The starting design is a 73-residue helical minibinder set against a NUDIX domain-containing protein from Chloroflexota. All structures and binding effects here are computed, not measured, and may be mistaken.

Target sequence: MTMTNPYGVDPSRFTLIPRVLVIATREEEVLLLRRAEHKRLWPGLYNAPGGHVERGETPVEAAVRELAEETGLRASRLELRGLLIGDAVGELPGVILFIYHAQVSGELHARNPEGVPHWIPRAQLPHIPTLPDLPLILRHVLDQSAFFTLYKTPRADGSEDVRIIMDDEKSLLNLDV

Starting binder: MYTAEELSKMSAEELREAIRQLRRDMREEYGEEEWEKYKDVHLLIKALAASDDPAAIRAAYRILMFMEQYYFG

The two are predicted to dock like this:
């Protein structure tokens, strides 16, 4: 009927749902999807292509699939730039978000009218409405070269603690102190 | 969508209403089948939202946002 736990995994272990996020660029433009104005959730907000890593996929394969499905674009270069771990409350599964930078080419094809792709000049990014984490992610992908990890933890007062670690000497020395 | 600063300024009843509205919007957007996958999480959210402690109610909202952002879709 169902498989038992073949790897002996302790069910109390920190469990993470894998997702990808793709920061696609060409020249000085970033590809973002705008939610349709008729949607009840977050109408008019921008986000980057992305979604769940499905069973049987690597994160690279999921990133390529999501980019093609949502925009029609193909990556000429795809680089894993960072990870975000979102910690949920208690024993709830968290998330691990694989953050890719993709250099892309081709013509946009809006496959889903619910999320229309747009090329956004980098200079316009501070002036458009986005989902909350996107500005921080964009800054680290576009303005930095070091691999970065983000850890988001809820605090008791309902706020979030966000911890950023880069794989450079300064950041690593701070961990050792 | 409310920031932590905005949430800190809301009364308990305003927070509960924000949670109810977001739950309605998510249920409509994602559908009943997707919604029902996470019964235990919905129970946790309801328990936190019923608290006398505003921090617990704010936590309920942020868990709900976490579900919308990462679990669904």
């Amino acid at each position: 009927m169902t498989m038992t736990n073949p790897y002996g995994v302790d069910p109390s272990r920190f469990t993470l749902i894998p997702r990808v996020l793709v920061i696609a660029t060409r020249e000085e433009e970033v590809l973002l999807l705008r939610r349709a104005e008729h949607k009840r959730l977050w109408p008019g907000l921008y986000n980057a292509p992305g979604g769940h890593v499905e069973r049987g996929e690597t994160p690279v394969e999921a990133a390529v699939r999501e980019l093609a499905e949502e925009t029609g674009l193909r990556a000429s270069r795809l680089e894993l730039r960072g990870l975000l771990i979102g910690d949920a409350v208690g024993e709830l599964p968290g998330v691990i978000l694989f953050i890719y930078h993709a250099q892309v080419s081709g013509e946009l094809h809006a496959r889903n009218p619910e999320g229309v792709p747009h090329w956004i000049p980098r200079a316009q990014l501070p002036h458009i409405p986005t989902l909350p984490d996107l500005p921080l992610i964009l800054r680290h992908v576009l303005d930095q070269s070091a691999f970065f990890t983000l850890y988001k933890t809820p605090r008791a007062d309902g706020s979030e603690d966000v911890r950023i670690i880069m794989d450079d000497e300064k950041s690593l020395l701070n961990l050792d102190v | 969508m409310y920031t932590a600063e905005e949430l800190s300024k809301m009364s308990a009843e305003e927070l509960r209403e924000a949670i109810r509205q977001l739950r309605r919007d998510m249920r409509e957007e994602y559908g009943e089948e997707e919604w029902e996958k996470y019964k235990d999480v919905h129970l946790l959210i309801k328990a936190l939202a019923a608290s006398d402690d505003p921090a617990a109610i704010r936590a309920a909202y942020r868990i709900l946002m976490f579900m919308e952002q990462y679990y669904f879709g």

The binder sits mainly on its second and fifth helices. Helix 2 lies against the target loop running from Lys39 to Trp42, mixing salt bridges with nonpolar contact, and the binder's N-terminus joins it there. Helix 5 spans a wider surface, from target Asp157 and Glu160, across the stretch from Gly86 to Val95, to target Arg19 and His52.

## Round 1: L22Y and D25F

Both mutations put aromatic rings on helix 2, where Leu22 rests against target Trp42, and Asp25 touches target Leu41 and forms a salt bridge with Arg40. With L22Y and D25F in place, predicted binding is far weaker than for the starting design.

No reliable bound arrangement emerges. Crowding and the lost charge pair are plausible causes, but the two mutations cannot be separated.

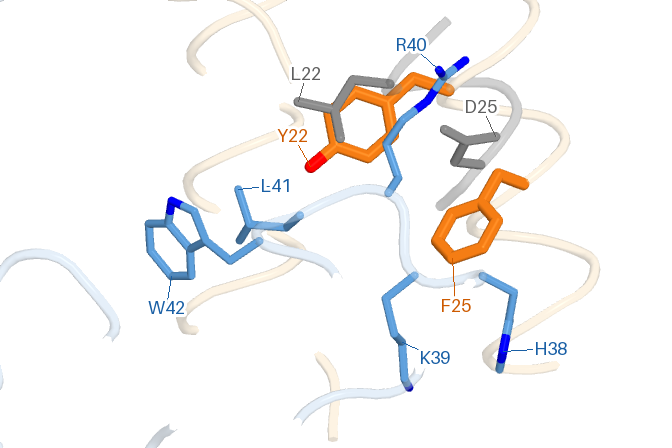
L22Y and D25F beside target residues His38 to Trp42, with old side chains gray, new ones orange and target residues blue. The close-ups each come from a single predicted structure, whose polar contacts are dashed; the discussion ignores those that don't recur across predictions.

## Round 2: A59L and R62Q

On helix 5, Ala59 grazes target Gly158. Arg62 hydrogen-bonds to that glycine's backbone, lies along target Ser159 and pairs with Glu160. Together, A59L and R62Q leave predicted binding about as it is, and neither is kept.

Leu59 finds no lasting partner. Gln62 loses the salt bridge but retains the backbone hydrogen bond, which may be enough in this setting.

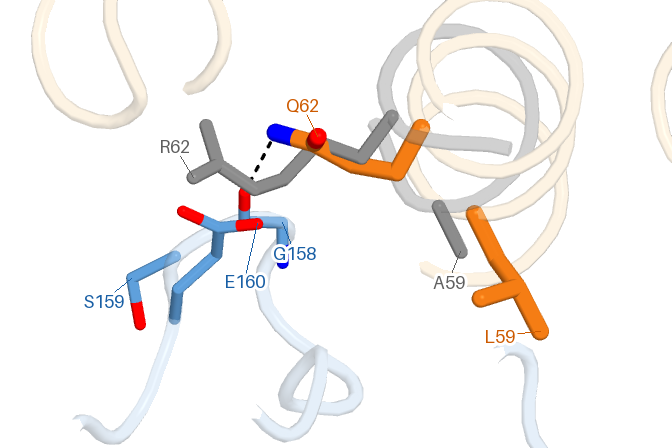
A59L and R62Q with target Gly158, Ser159 and Glu160.

## Round 3: M1L

The binder's N-terminal Met1 lies against target Trp42 and Pro132. With M1L, predicted binding goes down.

Leu1 keeps Trp42 but misses Pro132, and binder Leu22 also comes away from the tryptophan. Methionine's longer, unbranched chain probably spans this patch more easily.

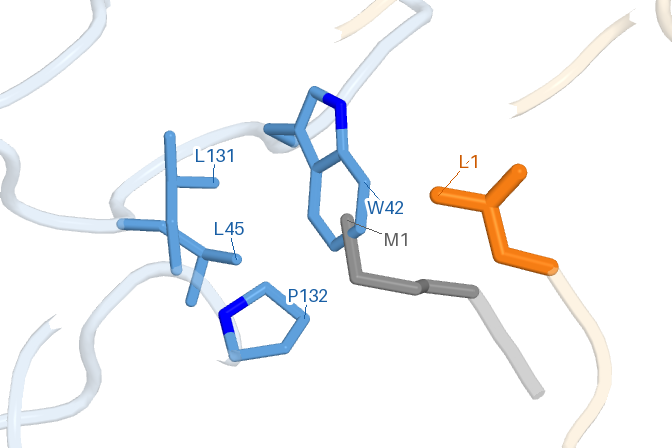
M1L with target Trp42, Leu45, Leu131 and Pro132.

## Round 4: E68I

Glu68, on helix 5, leans on target Leu41 and Trp42 and hydrogen-bonds to the latter. All told, the E68I variant is predicted to bind more weakly.

Isoleucine touches the same residues but cannot accept a hydrogen bond from the indole, a likely cost. Elsewhere, binder Glu29 gains backbone bonds to the target loop, while binder Leu22 and Gly73 lose their holds on target Trp42 and His52.

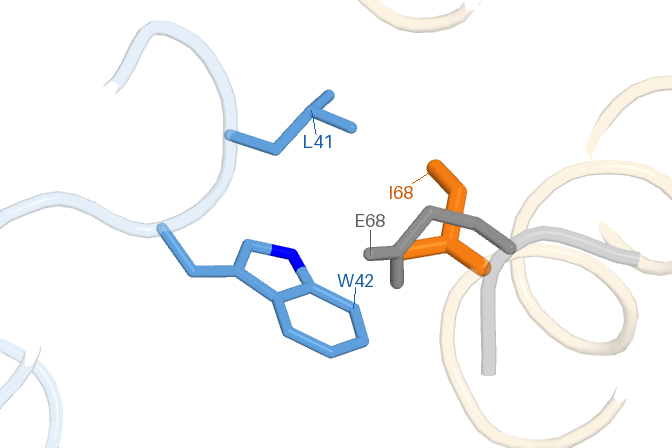
E68I with target Leu41 and Trp42.

## Round 5: V41F

Binder Val41, on helix 4, meets target Leu92. For this binder, V41F hinders modelled binding.

The ring still reaches Leu92, but binder Phe66 trades target Gly94 and Val95 for Pro154, and binder Ala4 leaves target Ser159. The extra bulk may be nudging helix 5 out of its seat.

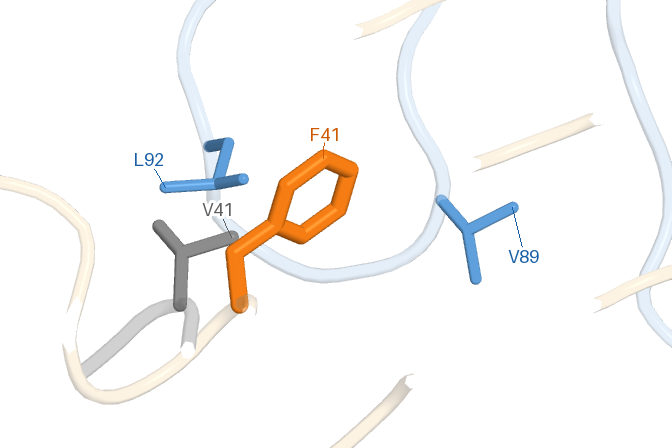
V41F with target Val89 and Leu92.

## Round 6: E29T and I63W

The binder is altered by E29T and I63W. Glu29 on helix 2 forms salt bridges with target Arg35 and Lys39 and touches Leu41, while Ile63 on helix 5 skims target Leu92. The predicted grip is greatly loosened.

The complex is too uncertain to read contacts from. Threonine gives up the charge and tryptophan may be too large, so either could be responsible.

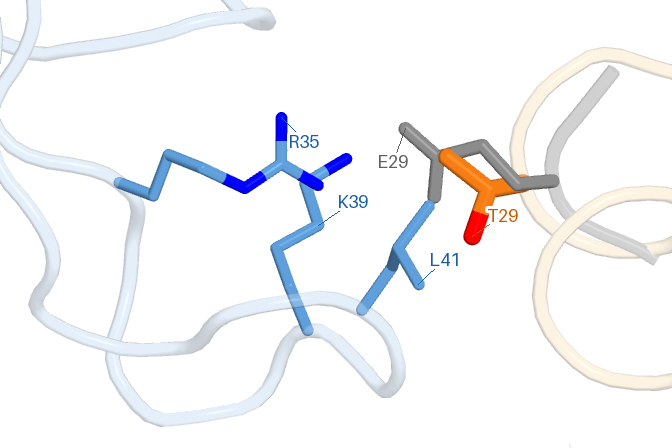
E29T with target Arg35, Lys39 and Leu41.

## Round 7: E68M and F72L

This pair replaces Glu68, the hydrogen-bond partner of target Trp42, and Phe72, which brushes target Arg19 and His52 from the binder's tail. With both in place, computed binding is weaker than for the best design so far, still the starting one.

Met68 lies against target Leu41 and Trp42 without the hydrogen bond, and Leu72 only grazes Arg19. Binder Leu22 and Met65 lose Trp42. The resemblance to E68I points to position 68, though F72L may contribute.

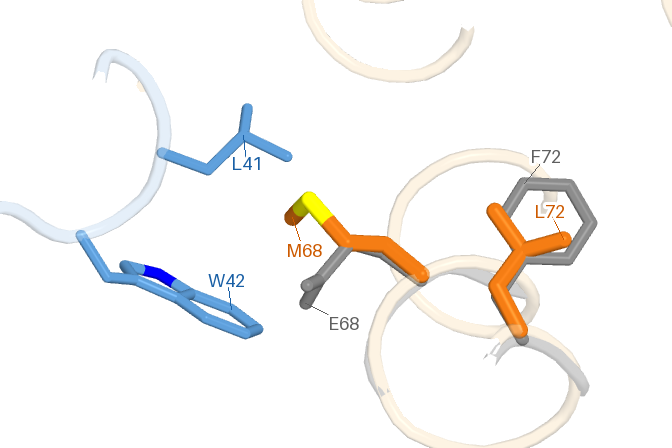
E68M and F72L, shown with target Leu41 and Trp42.

## Round 8: M1D and D25Y

Met1 covers target Trp42 and Pro132, and Asp25 pairs with target Arg40. Putting M1D and D25Y in the binder sharply weakens predicted binding.

The binder has no convincing placement. A charge facing a nonpolar patch and a lost salt bridge could each hurt. As in round 1, an aromatic replaces Asp25, but neither round tests that alone.

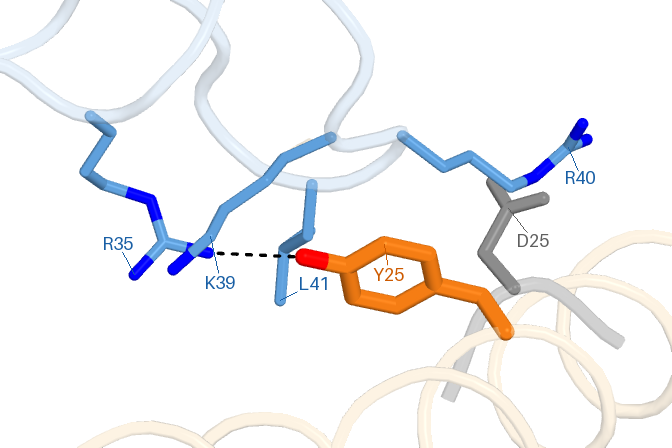
D25Y with target Arg35, Lys39, Arg40 and Leu41.

## Round 9: Y71L and G73Y

At the end of helix 5, Tyr71 sits on target Ile17 and Pro93 and hydrogen-bonds to the proline's backbone. The backbone of the binder's terminal Gly73 bonds to target His52. With Y71L and G73Y, expected binding drops steeply.

There is no trustworthy structure to inspect. Leucine lacks tyrosine's reach and hydroxyl, and a ring at position 73 may not fit, so this end of the binder possibly loses its anchor.

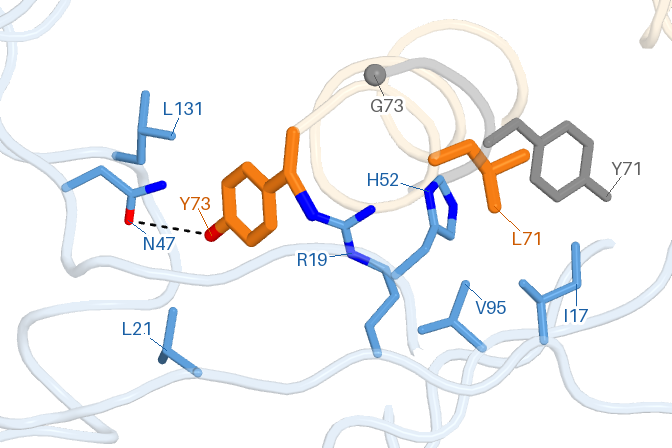
Y71L and G73Y with target residues including Ile17, Arg19, His52 and Val95.

## Round 10: A59Q and M65V

On helix 5, Ala59 hardly reaches target Gly158, while Met65 contacts target Trp42. The variant with A59Q and M65V is predicted to bind more strongly, and it becomes the best design so far.

Gln59 lightly touches target Val89 and Pro154 to Ala156, and Val65 has no persistent target contact. These contacts do not explain the gain, and neither mutation can take the credit alone.

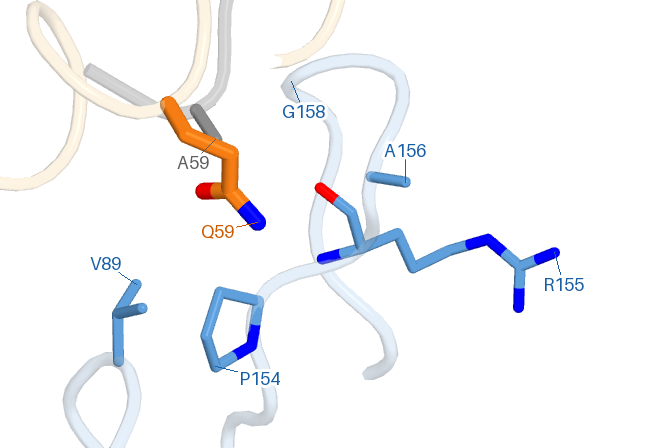
A59Q with target Val89, Pro154, Arg155, Ala156 and Gly158.

## Round 11: I63L

In this new background, binder Ile63 rests on target Val89. I63L helps predicted binding and is carried forward.

Leu63 reaches target Leu92 as well as Val89. Moving the branch point away from the backbone seems to fit this hydrophobic loop better without adding volume, and leucine is also generally more comfortable in a helix.

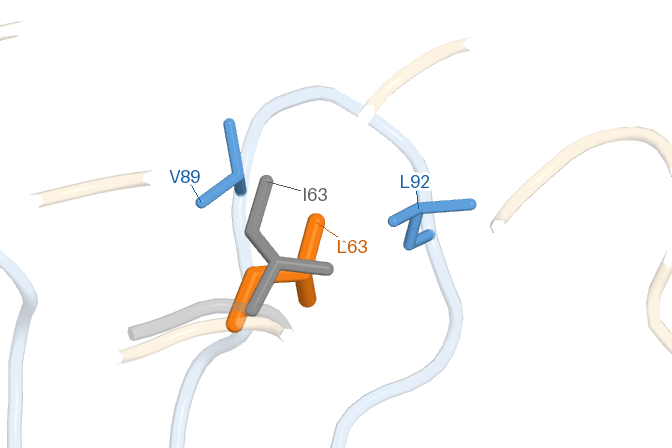
I63L with target Val89 and Leu92.

## Round 12: Q69L

Q69L alters a helix 5 glutamine that makes only glancing contact with target Arg19, Trp42 and Leu131. The modelled grip tightens, and the mutation joins A59Q, M65V and I63L.

Leu69 settles against target Leu131, a sensible nonpolar match. Along the helix, Gln59 gains a hydrogen bond to the backbone of target Ala156, and Arg62 switches its backbone bonding from target Gly158 to Asp87 and Ala88. Binder Tyr70 loses its bond to target Asp133. The benefit may come from both local packing and a reseated helix.

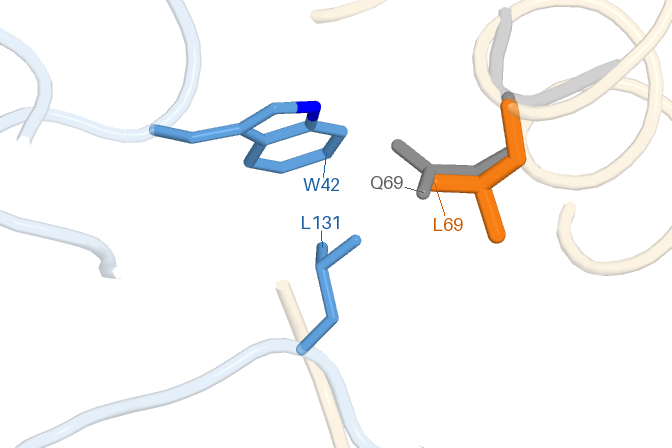
Q69L with target Trp42 and Leu131.

## Round 13: Q59M and L69V

Binder Gln59 now bonds to the backbone of target Arg155 and Ala156, and Leu69 contacts target Leu131. With Q59M and L69V in place, predicted binding is weaker than for the best design so far.

Met59 exchanges those hydrogen bonds for nonpolar contact with target Val89 and Pro154, and the shorter Val69 scarcely reaches Leu131. Binder Arg62 also loses its bonds to target Asp87 and Ala88. Either mutation could account for the decline.

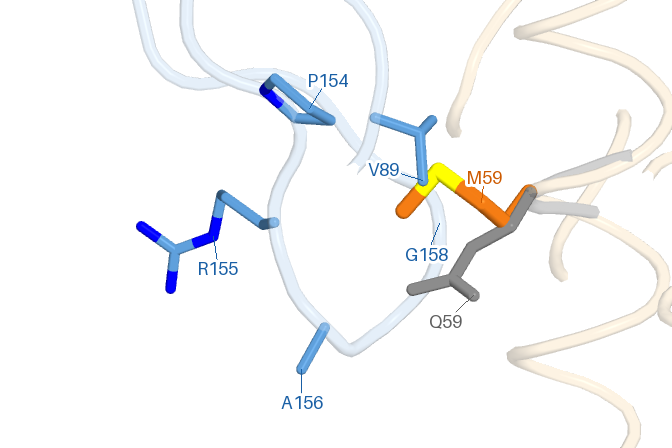
Q59M with target Val89, Pro154, Arg155, Ala156 and Gly158.

## Round 14: L63E

Binder Leu63 nestles against target Val89 and Leu92. L63E greatly weakens computed binding.

Glu63 stays on Val89 and even hydrogen-bonds to its backbone, but it leaves Leu92, and binder Gln59 and Arg62 lose the bonds gained in round 12. The new bond probably cannot repay the cost of stripping water from a carboxylate at a greasy site.

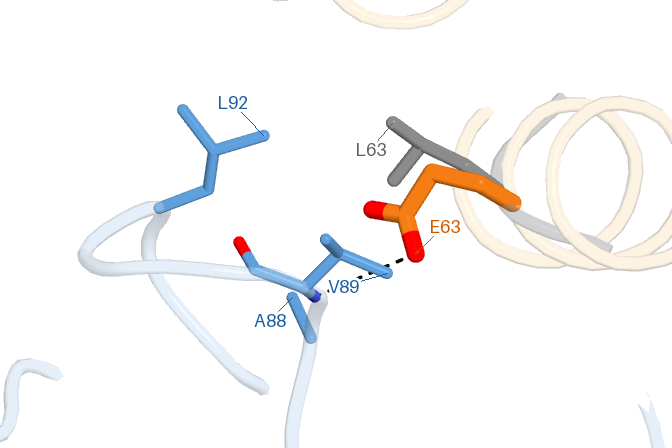
L63E with target Ala88, Val89 and Leu92.

## Round 15: M26H

Met26, on helix 2, presses against target Leu41. With M26H, predicted binding falls a long way.

Histidine makes only faint contact with the leucine, and binder Glu68 and Gly73 lose their hydrogen bonds to target Trp42 and His52, although others form elsewhere. A rigid, polar ring appears to be a poor substitute for a flexible nonpolar chain here.

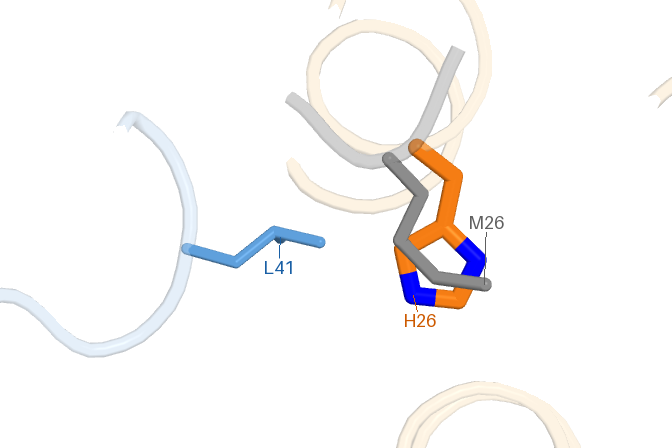
M26H with target Leu41.

## Round 16: E68P

Binder Glu68 still touches target Leu41 and hydrogen-bonds to Trp42. The E68P variant is expected to bind far more weakly.

Pro68 contacts Trp42 but loses both the bond and Leu41. Proline also lacks the backbone NH that a helix needs, so it may distort helix 5, consistent with Gln59 and Arg62 losing bonds to the target backbone.

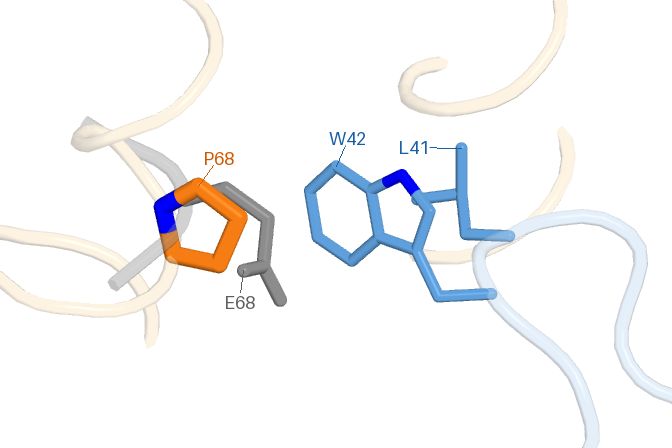
E68P with target Leu41 and Trp42.

## Round 17: R62K

Binder Arg62 bonds to the backbone of target Asp87 and Ala88, lies on Pro154 and forms a salt bridge with Glu160. For this binder, R62K severely hinders predicted binding.

Lysine keeps the salt bridge but rests on target Gly158 and makes no backbone bonds. Glutamine in round 2 did the reverse, losing the charge and keeping a backbone bond, with little net effect. That was a different background with a second mutation, but together the results suggest that hydrogen bonding matters more here than charge.

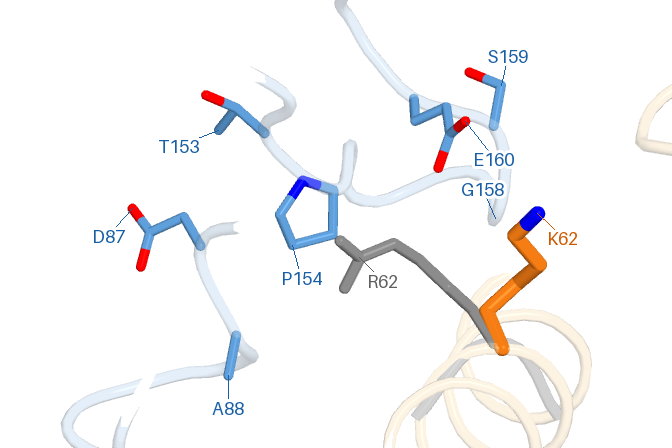
R62K with target residues including Asp87, Ala88, Pro154, Gly158 and Glu160.

## Round 18: F66Q and E68L

Helix 5 is altered by F66Q and E68L. Phe66 lies on a bed of target Gly86, Asp87, Ala88, Gly94 and Val95, while Glu68 bonds to target Trp42. The predicted grip becomes much looser.

Gln66 replaces that broad contact with a hydrogen bond to the Asp87 backbone. Leu68 touches target Leu41 and Trp42 but cannot bond to the indole. Both losses probably count, in unknown proportion.

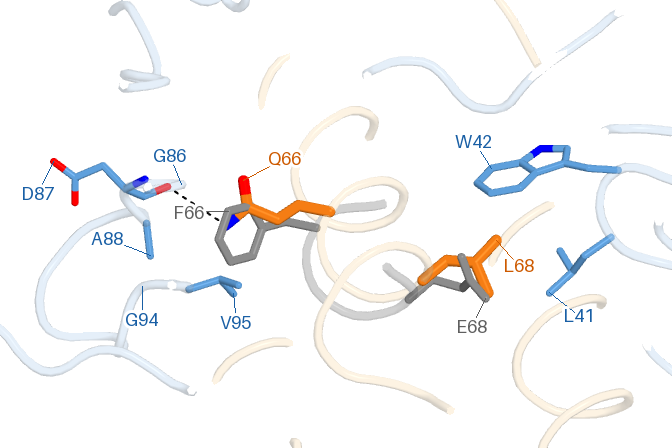
F66Q and E68L with target Leu41, Trp42, Gly86 to Ala88, Gly94 and Val95.

## The resulting design

The best design overall is the one from round 12, carrying A59Q, I63L, M65V and Q69L, all on helix 5. It is predicted to bind far better than the start, and its interface is modelled with confidence.

Final binder: MYTAEELSKMSAEELREAIRQLRRDMREEYGEEEWEKYKDVHLLIKALAASDDPAAIRQAYRLLVFMELYYFG

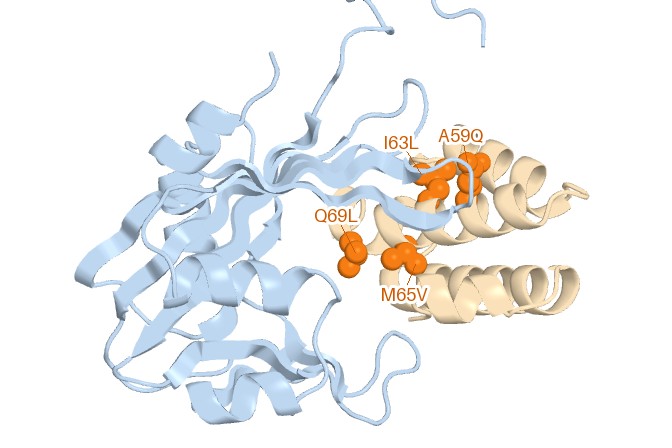
The whole final complex, with the target pale blue, the binder pale orange and the side chains that differ from the start as orange spheres.

## What this target wants

The predictions favor a well-fitted nonpolar face on helix 5: leucine at 63 against target Val89 and Leu92, leucine at 69 against target Leu131, and Phe66 over the small residues around target Gly86 and Gly94. Around that face they favor side chains that hydrogen-bond, notably Arg62 to the backbone of target Asp87 and Ala88, and Glu68 to target Trp42. Every variant lacking Glu68 fares worse. Binder Gln59, Val65, Tyr71 and Gly73 look worth keeping too, though they are tested only in paired mutations, and binder Tyr70 holds target Arg19 and His52 but is untested.

At the target's Lys39 to Trp42 loop, the predictions favor flexible methionines at binder positions 1 and 26. Less directly, they support Leu22 and the acidic side chains at 25 and 29, which face target Arg40 and Arg35.

They argue against a charge at binder position 63, a polar ring at 26, a bulky ring at 41 and proline at 68. Even conservative swaps such as M1L and R62K are disfavored, apparently because this target depends on a side chain's reach and bonding geometry as well as its general character.